Client: My target is a cyclase/dehydrase from Actinomycetota, possibly a single domain: MIEIERVGRVNAPISDVWTVVSDANRAPDWFSFADRTDVIEGTGVGQRRTQHGRWDGKRSEIDQEIIEFIPDKLIAWKHTAERLNGKPAPVYSSSSVFRIELEPDGDATIVRLRTLQQPADTLRKIAMKLFGTRDITRRMEDSLHRLRSAVDGS

My starting nanobody is: QVQLQESGGGLVQAGDSLRLSCTTSGSTSRIVLVGWFRQAPGEEREFGASISRGGITKYADSVKGRFTISRDNAKNTVYLQMNSLKAEDTAVYYCAALEPVTRGGTQFEKYWGQGTQVTVSS

Where does it sit?

Consultant: Against a largely hydrophobic helical stretch bearing target Leu123, Ile126, Ala127, Leu130 and Phe131. CDR1, CDR2 and framework residues cover it, while CDR3 also reaches toward target Trp55, Glu82 and Tyr92. Numbering is sequential along each chain, not an antibody scheme. All structures, gains, losses and neutral effects here are computed estimates, not measurements.

Client: Quick sanity check on K110M: gain, loss, or wash?

Consultant: A predicted wash, so the starting design remains the template, our best so far. In CDR3, Lys110 forms a salt bridge with target Asp121 but sits near positively charged Arg124. Methionine exchanges both for packing against target Leu123 and Arg124, apparently an even trade.

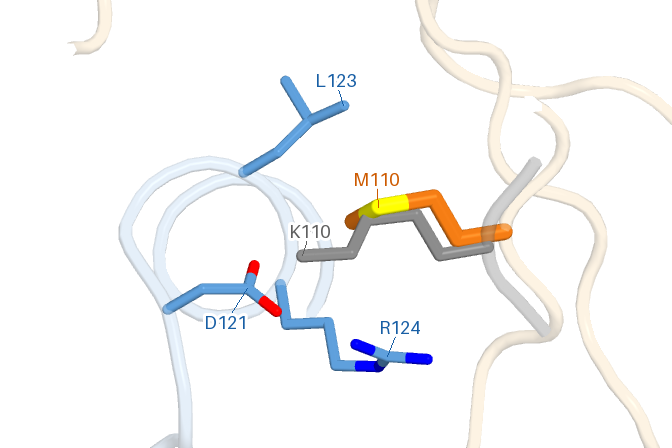
K110M beside target Asp121, Leu123 and Arg124, with the old side chain gray, the new orange and target residues blue. In every panel, a dashed line is a polar contact in that particular model; the description keeps to bonds found in a majority of the models.

Client: Can L33F be regarded as beneficial for engaging the target?

Consultant: No, it is predicted to be highly detrimental and is dropped. CDR1's Leu33 nestles against target Leu123, Ile126 and Ala127. With phenylalanine, the candidate cannot be placed reliably; the ring may be too bulky here.

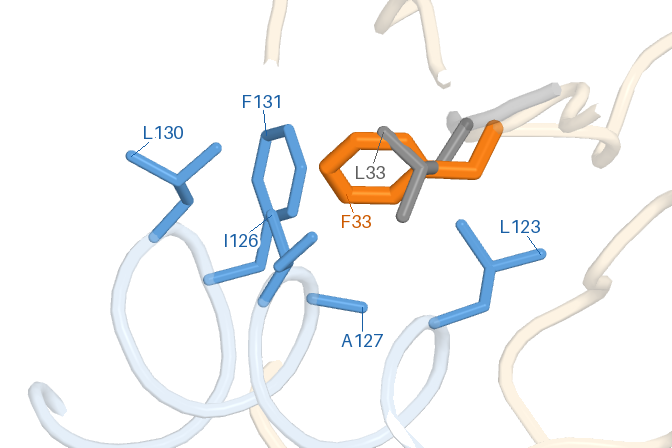
L33F with target Leu123, Ile126, Ala127, Leu130 and Phe131.

Client: Does the candidate with V101I and R103E outperform the template at binding?

Consultant: No, they are predicted to perform alike, so the template stands. In CDR3, Ile101 keeps valine's contacts with target Leu84 and Tyr92 and adds Pro90. Glu103 retains the backbone hydrogen bond to target Asp56 but brings a like charge close. The effects may cancel, or both be small.

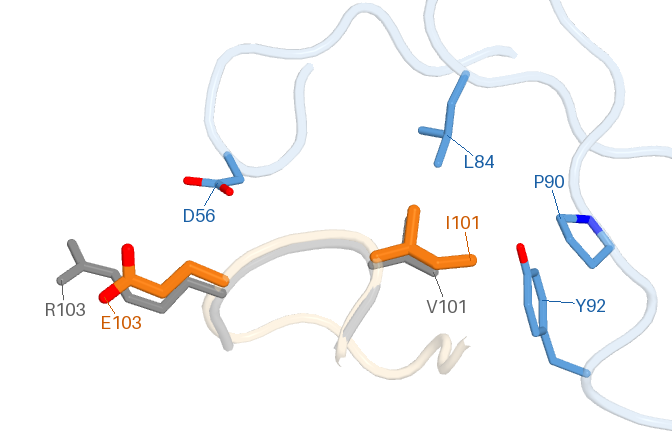
V101I and R103E with target Asp56, Leu84, Pro90 and Tyr92.

Client: Do S52D and Q107D make this a better binder?

Consultant: No, a far worse one in the prediction; neither is kept. CDR2's Ser52 grazes target Leu130 and Phe131, while CDR3's Gln107 hydrogen-bonds to target Glu82 and rests on Tyr92. The candidate has no dependable placement. Aspartate could be unwelcome beside either the hydrophobic residues or the glutamate.

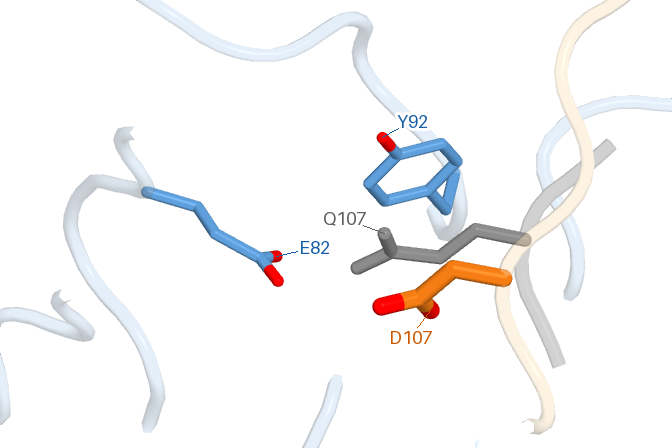
Q107D with target Glu82 and Tyr92.

Client: In the model, do G104K and T106L tighten or loosen the complex?

Consultant: Neither; modelled binding is about the same, and the template stays. In CDR3, Leu106 adds target Tyr92 to threonine's contacts with Met128, Gly132 and Ile136. Lys104 meets target Asp135, which glycine only skims, but approaches positively charged Arg138. Neighboring contacts come and go, perhaps offsetting any benefit.

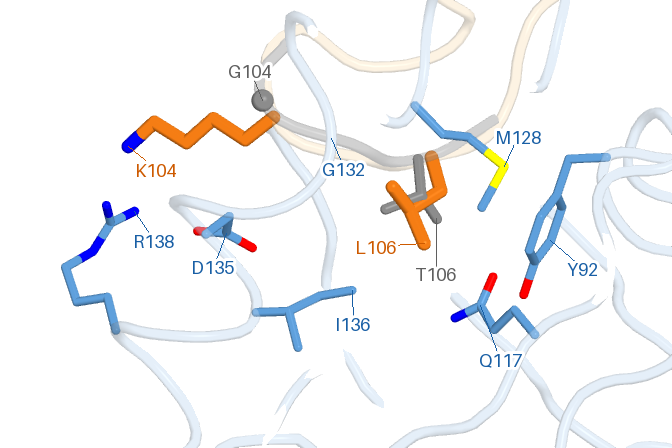
G104K and T106L with target Tyr92, Met128, Asp135, Ile136 and Arg138.

Client: Quick check on Q107W: gain, loss, or wash?

Consultant: A predicted gain, and this becomes the template. Tryptophan keeps glutamine's hydrogen bond to target Glu82 and contact with Tyr92, and also lies against Trp55, Leu84, Ala89 and Pro90. Nearby CDR3 contacts shift too, but the likely advantage is a broad ring that covers nonpolar surface while still donating a hydrogen bond.

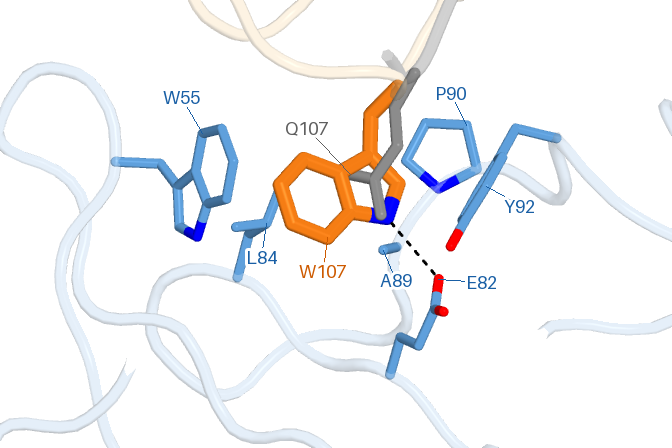
Q107W with target Trp55, Glu82, Leu84, Ala89, Pro90 and Tyr92.

Client: Can L33Y with W107E be regarded as beneficial?

Consultant: No, the pair is predicted to be severely detrimental and is discarded. No trustworthy arrangement emerges. Tyrosine may crowd the helix where binder Leu33 fits, while glutamate gives up the tryptophan ring and could repel target Glu82. Either might be responsible.

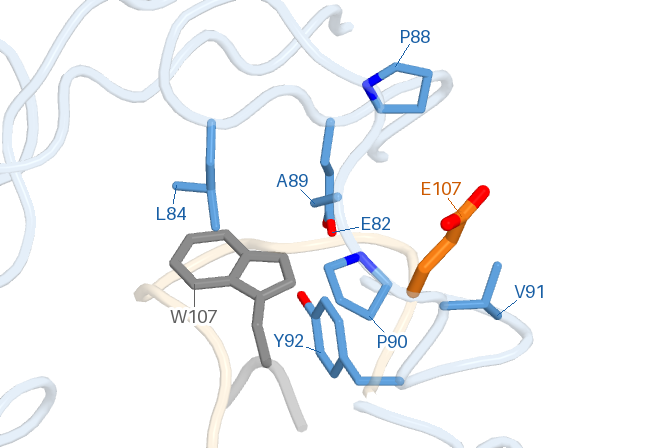
W107E laid onto the earlier design's pose, with target Glu82, Leu84, Pro90 and Tyr92.

Client: Does the candidate with A96D and V101G outperform the template?

Consultant: No, it is predicted to underperform badly, so the template holds. At CDR3's base, residue 96 only brushes target Leu123 either way, though a charge there may be costly. Gly101 loses valine's packing against target Lys58, Leu84 and Pro90, and the loop's backbone hydrogen bonds to target Lys58 and Asp56 disappear. A slacker loop is plausible, but neither substitution is isolated.

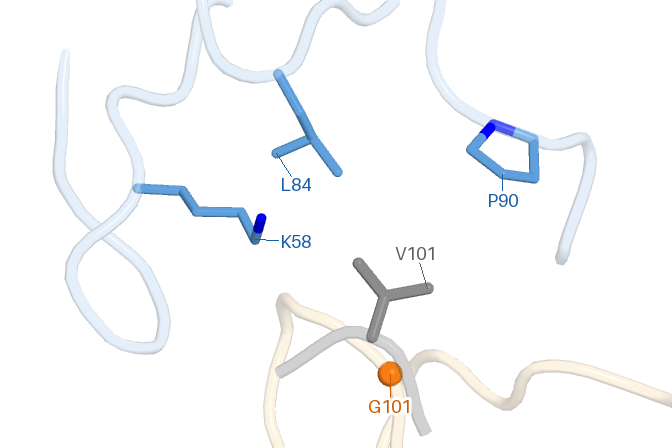
V101G with target Lys58, Leu84 and Pro90.

Client: Does F108L make this a better binder?

Consultant: No, predicted binding is much the same, so Phe108 stays. Leucine at this CDR3 position loses contact with target Ala127 but preserves the backbone hydrogen bond to Arg124, suggesting the ring is dispensable.

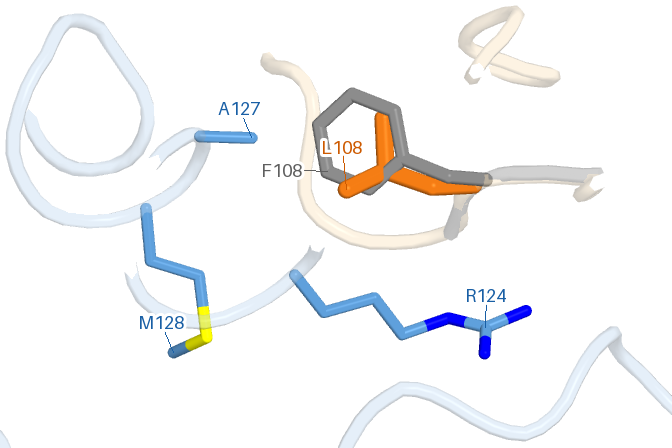
F108L with target Arg124, Ala127 and Met128.

Client: Do L33R and T106D tighten or loosen the modelled complex?

Consultant: They loosen it greatly in the model and are set aside. The binder's position becomes uncertain. Arginine would bring charge to the hydrophobic helix, and aspartate to where binder Thr106 meets target Tyr92 and Gly132. Burying either charge could be expensive.

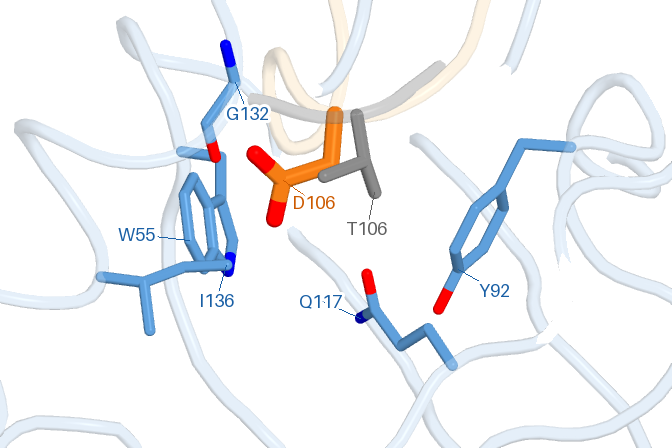
T106D laid onto the earlier design's pose, with target Trp55, Tyr92, Gln117, Gly132 and Ile136.

Client: And R103P: gain, loss, or wash?

Consultant: A predicted loss, so binder Arg103 remains. Proline still touches target Asp56, but the backbone hydrogen bond is gone. Proline lacks an amide hydrogen and restricts the loop. Since the earlier glutamate candidate keeps that bond and holds level, the backbone probably matters more than the charge.

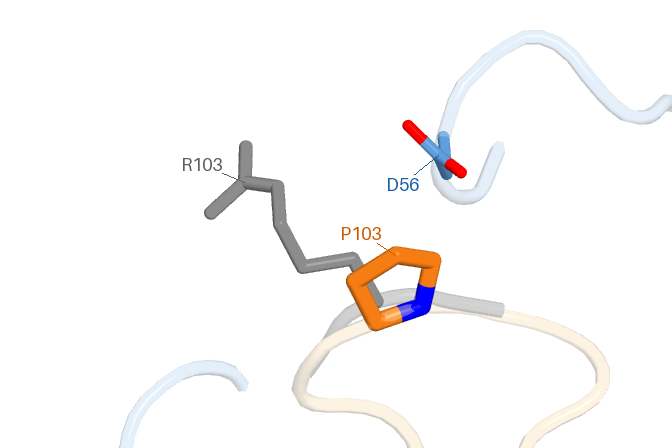
R103P with target Asp56.

Client: Can L98Y be regarded as beneficial for engagement?

Consultant: No, it is computed to be strongly detrimental and is not adopted. Like CDR3's Leu98, tyrosine contacts target Leu123 and Arg124, and it adds hydrogen bonds to Asp121 and the Arg124 backbone. However, binder Phe108 loses its own backbone bond to that arginine. The larger ring may displace the loop, costing more than the new bonds return.

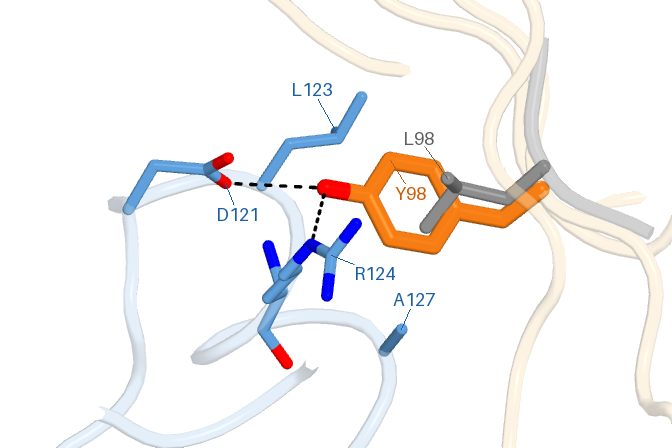
L98Y with target Asp121, Leu123, Arg124 and Ala127.

Client: Does the I56K candidate outperform the template?

Consultant: No, their predicted binding is alike, and the template is unchanged. CDR2's Ile56 leans on target Leu130, whereas lysine hardly reaches it. That contact seems to contribute little.

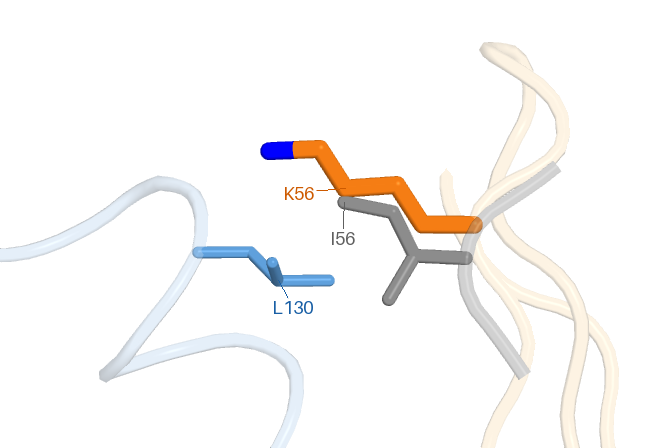
I56K with target Leu130.

Client: Do G104L and T106Y make this a better binder?

Consultant: Yes, they are predicted to, and both enter the template. Leu104 rests against target Asp135, which glycine scarcely meets. Tyr106 keeps threonine's contacts with target Tyr92 and Gly132, adds Met128 and Ile136, and hydrogen-bonds to Gln117. Fuller packing plausibly outweighs binder Val101's lost backbone bond to target Lys58, though the credit cannot be divided.

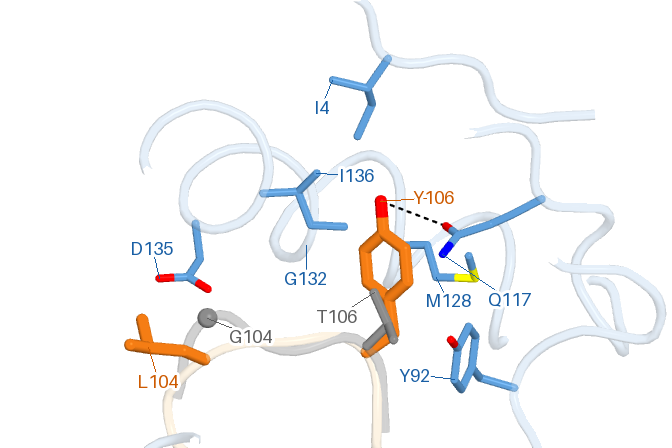
G104L and T106Y with target Tyr92, Gln117, Met128, Gly132, Asp135 and Ile136.

Client: In the model, do the binder substitutions V32W and K58H tighten or loosen the complex?

Consultant: They tighten the modelled complex greatly, and both are kept. CDR1's Trp32 contacts target Phe131 as valine does, perhaps over a broader surface. CDR2's His58 keeps lysine's contact with target Ile126 and adds Leu130. Rings may suit this hydrophobic face, but the contacts alone explain neither the size of the gain nor which substitution supplies it.

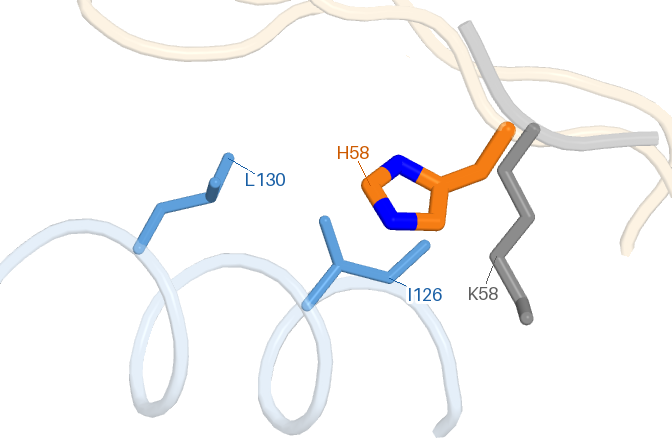
Binder K58H with target Ile126 and Leu130.

Client: Which design is best overall?

Consultant: The one carrying V32W, K58H, G104L, T106Y and Q107W, predicted to bind far better than the start, with a confidently modelled interface: QVQLQESGGGLVQAGDSLRLSCTTSGSTSRIWLVGWFRQAPGEEREFGASISRGGITHYADSVKGRFTISRDNAKNTVYLQMNSLKAEDTAVYYCAALEPVTRLGYWFEKYWGQGTQVTVSS

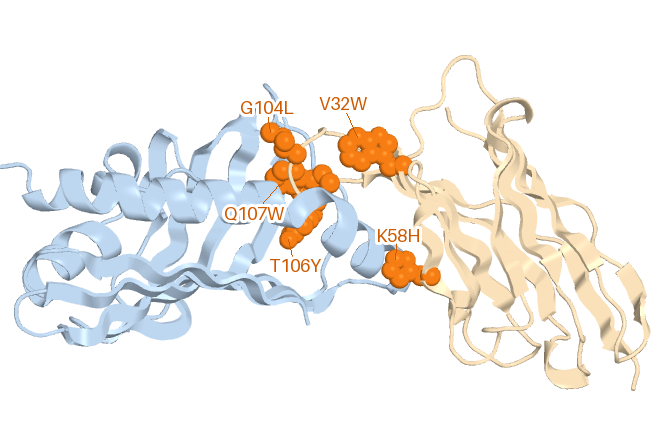
The whole final complex, target pale blue and binder pale orange, with side chains that differ from the start as orange spheres.

Client: What does this target want from a binder?

Consultant: The predictions favor mostly nonpolar coverage of its helix, from binder Leu33, Leu98 and framework Phe37 and Phe47, with Trp32 and His58 supported as a pair. In CDR3, they favor Trp107, a large ring that also hydrogen-bonds to target Glu82, and Leu104 together with Tyr106. They also appear to favor a branched hydrophobic residue at binder position 101 and intact backbone hydrogen bonds from positions 103 and 108 to target Asp56 and Arg124.

Binder positions 56, 108 and 110 tolerate the substitutions tried. The predictions argue against aromatic rings at 33 or 98 and proline at 103. Less certainly, because these come in pairs, they disfavor arginine at 33, glycine at 101 and acidic residues at 52, 96, 106 or 107.